A lysine near the end of a helix stands out in this site on a tetratricopeptide repeat protein from Aeromonas caviae, placing a positive charge beside a largely hydrophobic surface.

The target sequence is: GNMYAEGKGEAEDIQQAHAWWRKAAEQGNAEAQFNLGLMYAKGQGVPQDDKQAVIWLRKAAEQGNAEAQFNLGVMY

The starting antibody Fv is: VH: QVQLVESGGGVVQPGRSLRLSCAASGFTFSDANMHWVRQAPGKGLEWVAVITSKGGRTYSVDSVKGRFTISRDNSKNTLFLQMNSLRAEDTAVYYCAKLYLRIKGSGDEDVWGQGTTVTVSS VL: QSVLTQPPSVSAAPGQKVTISCSGSSSQMKYEFLSWYQQLPGTAPKLLIYDDTKRPSGIPDRFSGSKSGTSTTLGITGLQTGDEADYYCGTLDSSKQAYVFGGGTKLTVL

Modelled complex:
């Protein structure tokens, strides 16, 4: 398709990724919590929200996720 | 006037040590994560290390782990890089930098020093 | 992989447009913020684009950034001879607990 149509398909893929990560994160999956935190930090699939980003990054970091510990320490 | 000034570079033999310093002014140093970035002659930028604003955590590129230590003294607005067991491949201009990152706050600013040259040769 | 991939060089005539690509290998890097840096000959780098697409104060709008997935593009329109420089992308790589730069792109204005 054209660039505009491809952009719509990309937006749907991002929203599906958010839904998947949200479900796993709420079930306590630390990798999902990290990725959900990044999505909030950037506003990918959700409106950008630093408070939500920190909440999810902290949950992952408290479970020992090293990527979340790093990101939280240098970003926030 | 926001400024970073590096010092401590020089010519040394492999296996020796150097300590680089970076004096900061014009911004709240204790609120900034601080970085070292190096550039070998004719080559691109290579990130070396970061220390968090209060000094609680440090991270570095694998090639310098165990040899280089980043540290800071917030009472003197000074960043350091202790470089031990130097190798020829460590030859580079070393920049002290405050890289733009989201929460550290000025939004659209980075700050780089002019660099200090480290040459490691036999 | 500790280096983002950029073309080693690009060239175009004054007044023309050029794009410089930057791509990473990690799927999580599409969620990381990416910056672009300009390094004029003999000088320290300078921030050109932050947060994928935003320009610092003083950077003209002929410099632009865009991002799709793990790939990002710096666009420069209205090329001037003063734009001859090395350009680097950079981003956090949380999986490596590191900041990473691209290999750099030398822009020549012919």
């Amino acid at each position: 398709g054209n660039m505009y149509a491809e952009g719509k398909g990309e937006a749907e893929d991002i929203q599906q990724a958010h839904a998947w990560w949200r479900k796993a994160a709420e079930q306590g999956n630390a990798e999902a919590q990290f990725n959900l935190g990044l999505m909030y930090a950037k506003g990918q699939g959700v409106p950008q929200d630093d408070k939500q980003a920190v909440i999810w990054l902290r949950k992952a970091a408290e479970q020992g996720n090293a990527e979340a510990q790093f990101n939280l320490g240098v970003m926030y | 006037q926001v400024q970073l000034v590096e010092s401590g570079g020089g010519v040394v033999q492999p296996g020796r040590s150097l300590r680089l310093s970076c004096a900061a002014s014009g911004f709240t140093f204790s609120d900034a994560n601080m970085h070292w970035v190096r550039q070998a002659p004719g080559k691109g930028l290579e990130w070396v290390a970061v220390i968090t604003s209060k000094g609680g955590r440090t991270y570095s590129v694998d090639s310098v782990k165990g040899r280089f230590t980043i540290s800071r003294d917030n009472s003197k607005n000074t960043l350091f890089l202790q470089m031990n067991s130097l190798r020829a491949e460590d030859t580079a201009v070393y920049y002290c930098a405050k890289l733009y990152l989201r929460i550290k706050g000025s939004g659209d600013e980075d700050v780089w020093g002019q660099g200090t040259t480290v040459t490691v040769s036999s | 992989q500790s280096v983002l991939t950029q073309p080693p060089s690009v060239s175009a005539a004054p007044g023309q447009k050029v794009t410089i690509s930057c791509s990473g290998s990690s799927s999580q890097m599409k969620y990381e913020f990416l910056s672009w840096y300009q390094q004029l000959p003999g000088t320290a780098p300078k921030l050109l684009i932050y947060d994928d697409t935003k320009r610092p104060s003083g950077i003209p709008d002929r410099f632009s950034g865009s991002k799709s997935g793990t790939s990002t593009t710096l666009g420069i329109t209205g090329l001037q001879t003063g734009d001859e420089a090395d350009y680097y992308c950079g981003t956090l790589d949380s999986s490596k607990q590191a900041y990473v730069f691209g290999g750099g792109t030398k822009l020549t204005v012919l």

All structures and outcomes here are predictions, with no binding measurements behind them. Numbering runs sequentially along each chain. Binder residues are marked VH or VL, and unmarked residues, such as that lysine, Lys42, belong to the target.

The first mutant is VL Q28M/L92F. VL Gln28 only grazes Phe34, whereas VL Leu92, in CDR-L3, rests against Phe70, Val74 and Met75. In predicted binding, the mutant falls far short of the starting design. It cannot be placed reliably on the target; a phenyl ring may crowd the hydrophobic patch, but neither mutation is tested alone.

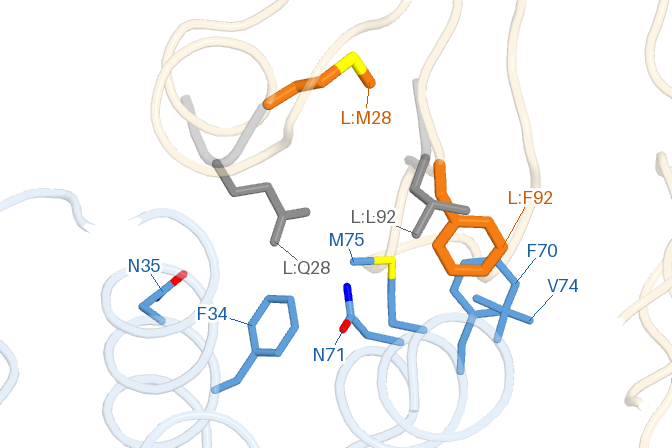
VL Q28M/L92F is overlaid on the earlier pose near Phe34, Phe70, Val74 and Met75, with old side chains gray, new ones orange and target residues blue. The close-ups each come from a single predicted structure, whose polar contacts are dashed; the text follows the consensus of the predictions, so the two can differ.

VL D52W replaces the CDR-L2 aspartate that forms a salt bridge with Lys42. The mutation is predicted to be strongly affinity-lowering. No dependable pose emerges, which could reflect the lost charge pair, the bulk of the indole, or both.

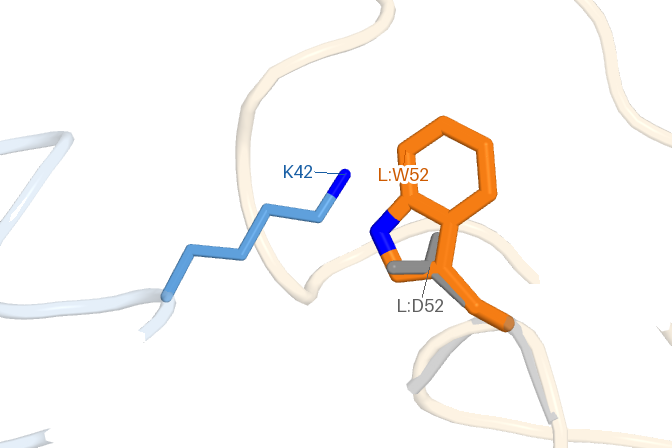
VL D52W is overlaid on the earlier pose beside Lys42.

VH I103V shortens a CDR-H3 residue that lies against Met75 and Tyr76 and shares a backbone hydrogen bond with Met75. Against the starting design, the mutant loses heavily on computed affinity. Its binding mode is uncertain, though valine may lack the reach to hold the loop against the target.

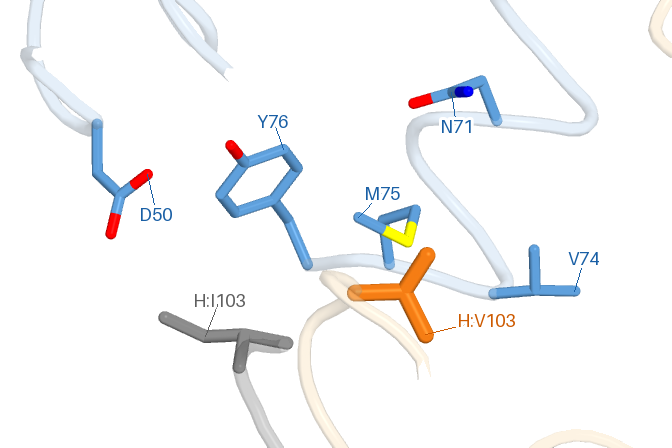
VH I103V is overlaid on the earlier pose near Asp50, Met75 and Tyr76.

VL E32L/Q97K alters two loops. VL Glu32 hydrogen-bonds to Lys42 through its backbone, and VL Gln97 leans on Phe70. The mutant's modelled binding underperforms the starting design. Its contacts cannot be assigned, nor the two effects separated, although removing an acid and adding a base may be unfavorable around Lys42.

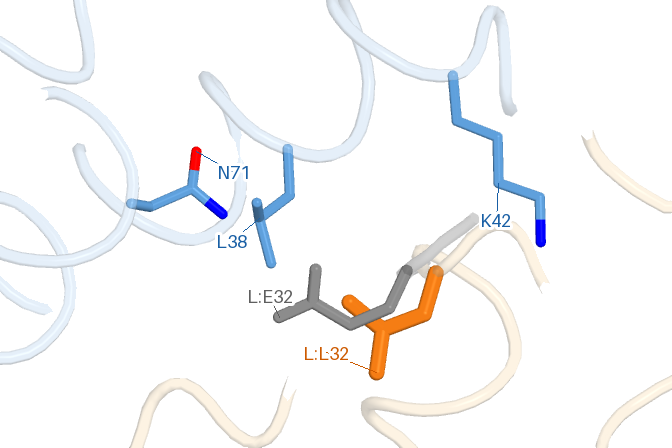
VL E32L is overlaid on the earlier pose near Leu38, Lys42 and Asn71.

VL Y31H changes the CDR-L1 tyrosine that covers Leu38, Met39 and Gln44. The prediction classes it as sharply affinity-lowering. No trustworthy complex results, perhaps because the smaller, more polar imidazole covers the leucine and methionine poorly.

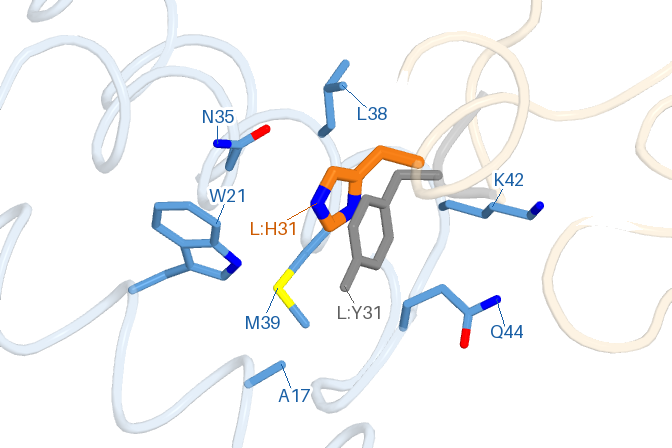
VL Y31H is overlaid on the earlier pose near Leu38, Met39 and Gln44.

VL D52F/S94W replaces both the salt-bridge partner of Lys42 and VL Ser94, which fits against Phe34 and Glu67 and hydrogen-bonds to Asn71. The mutant loses to the starting design on predicted affinity by a wide margin. Its placement is unresolved. Each mutation trades a small polar group for a large ring, so either could be responsible.

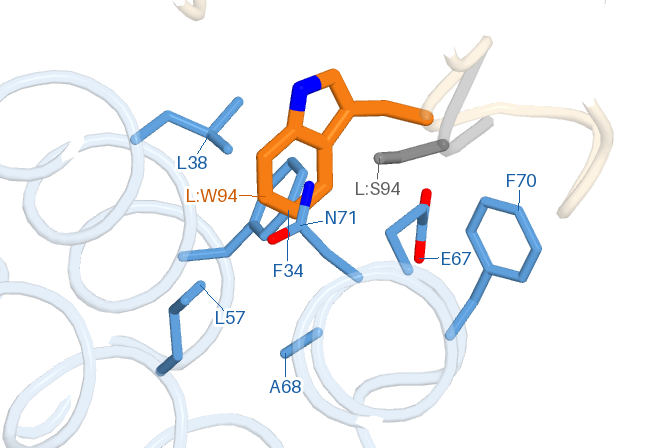
VL S94W is overlaid on the earlier pose near Phe34, Glu67 and Asn71.

VL E32I changes only the glutamate whose backbone bonds to Lys42. Its expected binding lies far below that of the starting design, with no reliable pose. A backbone contact does not by itself explain this sensitivity; the acid may help attract Lys42, or a hydrophobic replacement may reshape the loop.

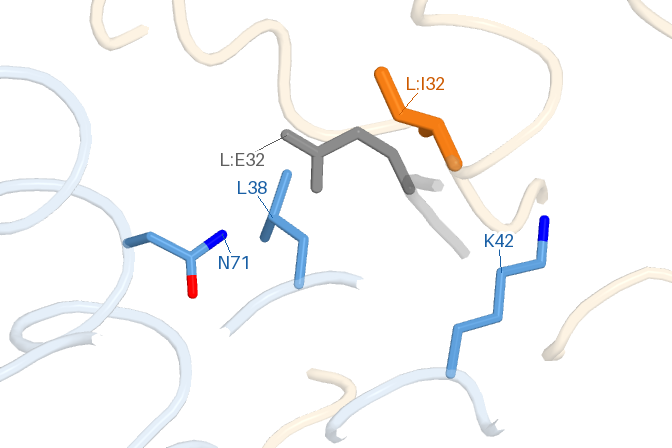
VL E32I is overlaid on the earlier pose near Leu38, Lys42 and Asn71.

VL D52A trims the aspartate paired with Lys42 to a methyl side chain. It is computed to be severely affinity-lowering, and the complex is poorly defined. Since alanine adds no bulk, the missing carboxylate is the simplest explanation common to all three replacements at this position.

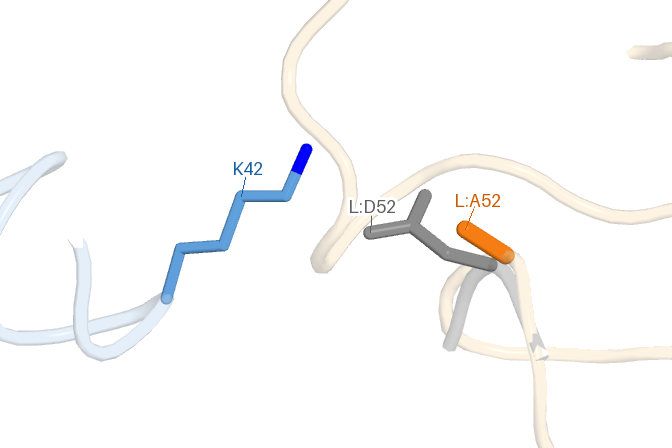
VL D52A is overlaid on the earlier pose beside Lys42.

VL D93F replaces a CDR-L3 aspartate that only brushes Phe70. The mutant roughly ties with the starting design on predicted affinity and is not retained. The phenylalanine likewise hardly reaches Phe70, suggesting that this side chain lies mostly outside the interface.

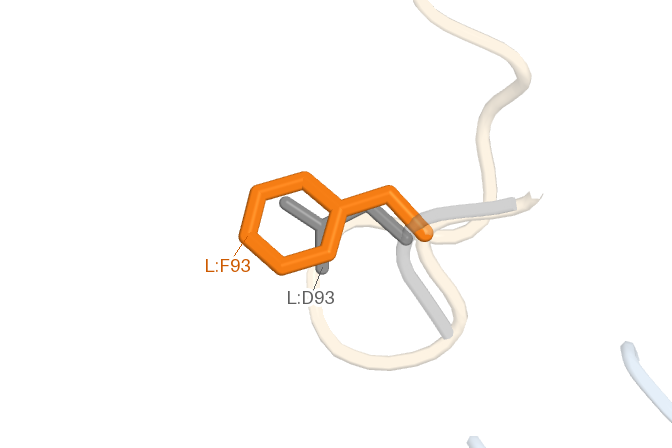
VL D93F is shown with no target residue close enough to draw.

VH N33R/R102I changes two polar residues. VH Asn33 hydrogen-bonds to the Val74 backbone, while VH Arg102 forms a salt bridge with Asp50, hydrogen-bonds to Gln48 and lies along Met75. In modelled binding, the mutant greatly underperforms the starting design. No credible pose is found, and an arginine in CDR-H1 apparently cannot make up for the contacts surrendered at the two positions.

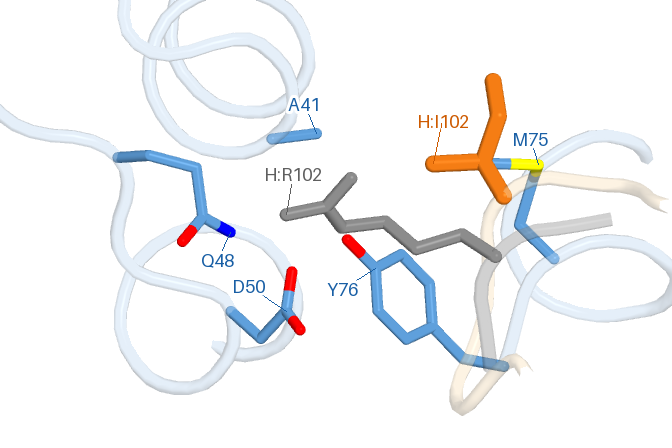
VH R102I is overlaid on the earlier pose near Gln48, Asp50 and Met75.

VL F33V exchanges the ring that touches Ala41, Lys42 and Met75 for a short branched side chain. The mutation is predicted to lower affinity greatly. The new contacts are uncertain, but valine is probably too small to span these residues.

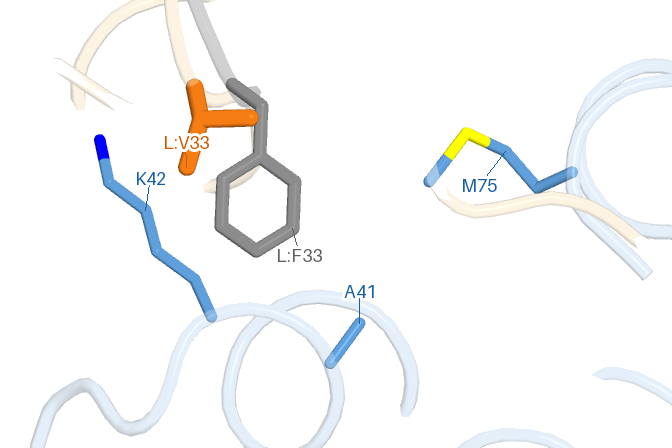
VL F33V is overlaid on the earlier pose near Ala41, Lys42 and Met75.

VH R102I/VL Q97M replaces the arginine that engages Gln48, Asp50 and Met75, together with the glutamine on Phe70. Against the starting design, it loses heavily on computed affinity and has no well-defined pose. Both mutants lacking this arginine fare poorly, which points to its charge pair without isolating it.

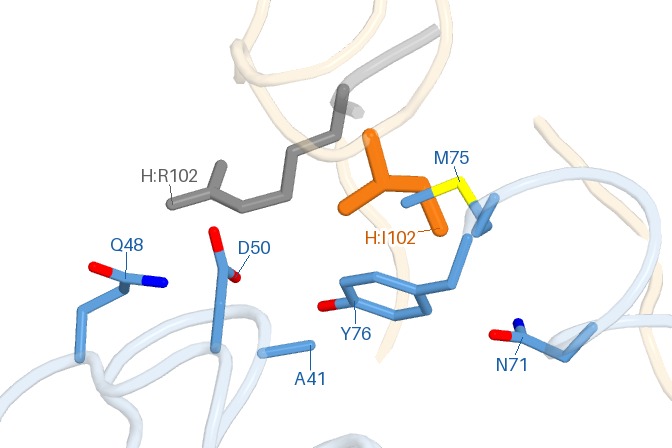
VH R102I is overlaid on the earlier pose near Gln48, Asp50, Asn71 and Met75.

VH I103L/VL K30L introduces a leucine into each chain. VH Ile103 contacts Met75 and Tyr76, and the backbone of VL Lys30 hydrogen-bonds to Lys42. In predicted binding the mutant outperforms the starting design, and both mutations are carried forward in the best design so far. VH Leu103 now lies against Asp50 and Tyr76, giving up the backbone bond to Met75, while VL Leu30 merely skims Lys42 and Gln44. Elsewhere, VH Arg57 gains contact with Gln69 and VL Ser94 leaves Glu67. Leucine may reseat CDR-H3 while keeping the reach that valine lacks, and removing a positive charge near Lys42 may ease repulsion, but the credit cannot be divided.

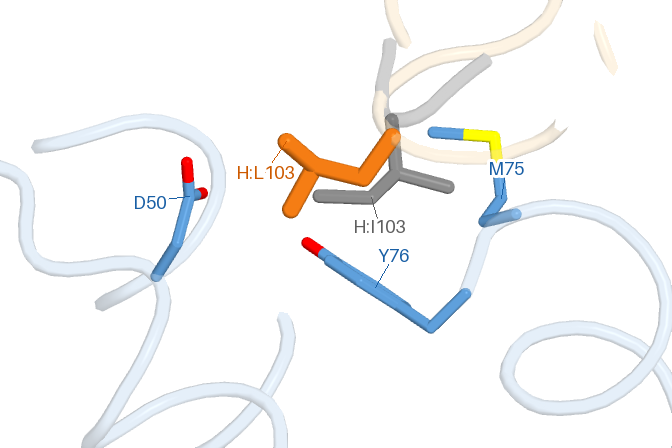
VH I103L is shown with Asp50, Met75 and Tyr76.

VL Q97I, made on this new background, replaces a glutamine that now touches both Ala66 and Phe70. It is modelled as strongly affinity-lowering, with no dependable binding mode. Branching close to the backbone may fit this spot poorly, despite the hydrophobic neighbors.

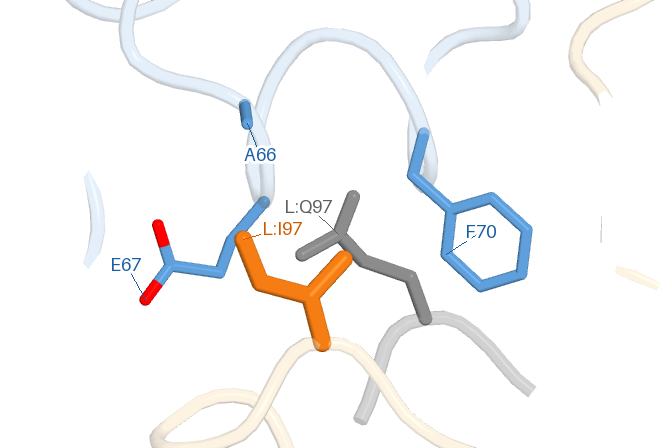
VL Q97I is shown with Ala66, Glu67 and Phe70.

VH L101P changes the CDR-H3 leucine resting on Val74. Against the best design so far, the mutant loses on predicted affinity. Proline makes only glancing contact with Val74 and Met75, and VH Arg102 exchanges its Asp50 salt bridge for a hydrogen bond to Asn71. VH Asn33 gains packing against Val74 and VH Leu103 against Ala41, but VH Arg57 leaves Gln69 and VL Phe33 leaves Met75. The constrained backbone probably redirects the loop, at a cost the new contacts do not repay.

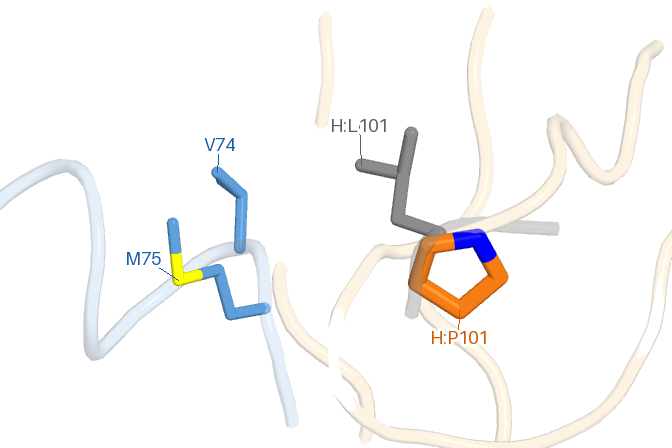
VH L101P is shown with Val74 and Met75.

VL Q97K, this time alone, replaces the glutamine on Ala66 and Phe70. Its computed binding surpasses that of the best design so far, and the mutation is kept. Lysine retains both contacts, so the local packing does not explain the gain. Farther away, VH Tyr59 reaches Val74 and VH Arg102 adds hydrogen bonds to Tyr76 and the Met75 backbone, while VL Phe33 loses Met75 and VL Leu92 loses Val74. A long, flexible side chain with a polar tip may let the Fv settle differently. The earlier loss with VL E32L/Q97K thus plausibly stems from VL E32L, although the backgrounds differ.

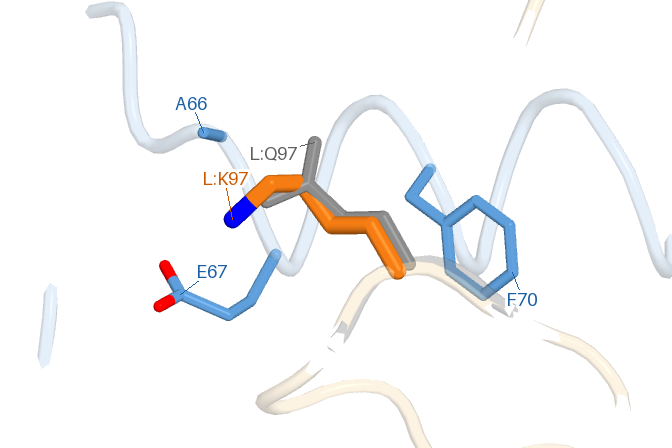
VL Q97K is shown with Ala66, Glu67 and Phe70.

The best design overall combines VH I103L with VL K30L/Q97K. It is predicted to bind far better than the starting design, with moderate confidence in the modelled interface.

Its sequence is: VH: QVQLVESGGGVVQPGRSLRLSCAASGFTFSDANMHWVRQAPGKGLEWVAVITSKGGRTYSVDSVKGRFTISRDNSKNTLFLQMNSLRAEDTAVYYCAKLYLRLKGSGDEDVWGQGTTVTVSS VL: QSVLTQPPSVSAAPGQKVTISCSGSSSQMLYEFLSWYQQLPGTAPKLLIYDDTKRPSGIPDRFSGSKSGTSTTLGITGLQTGDEADYYCGTLDSSKKAYVFGGGTKLTVL

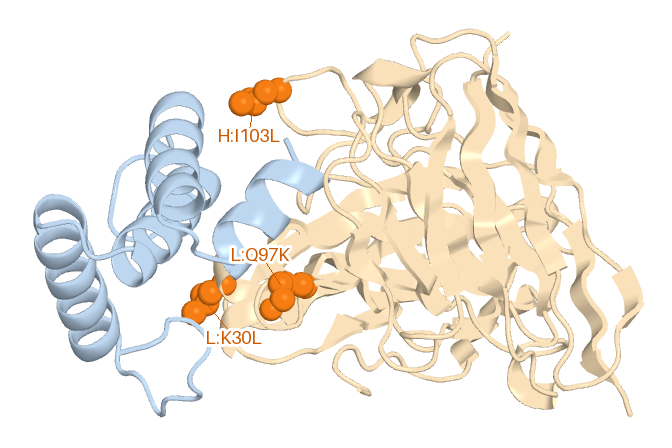
The final complex is shown with the target pale blue, the binder pale orange and the side chains that differ from the start as orange spheres.

The predictions favor a binder that covers the hydrophobic surface around Phe70, Val74 and Met75 and pairs with the charges beside it. Lys42 calls for aspartate at VL 52, with glutamate retained at VL 32, and Asp50 appears to want arginine at VH 102. Tyrosine at VL 31 and phenylalanine at VL 33 supply broad aromatic faces for Leu38, Ala41 and Lys42. Leucines at VH 101 and VH 103 suit the region around Met75 and Tyr76, and lysine at VL 97 suits Ala66 and Phe70. Leucine at VL 30 and VL 92 and serine at VL 94 are supported only by paired mutations. The changes to avoid are removing the acids near Lys42, shrinking the CDR-L1 aromatics or VH 103, and placing isoleucine at VL 97 or proline at VH 101.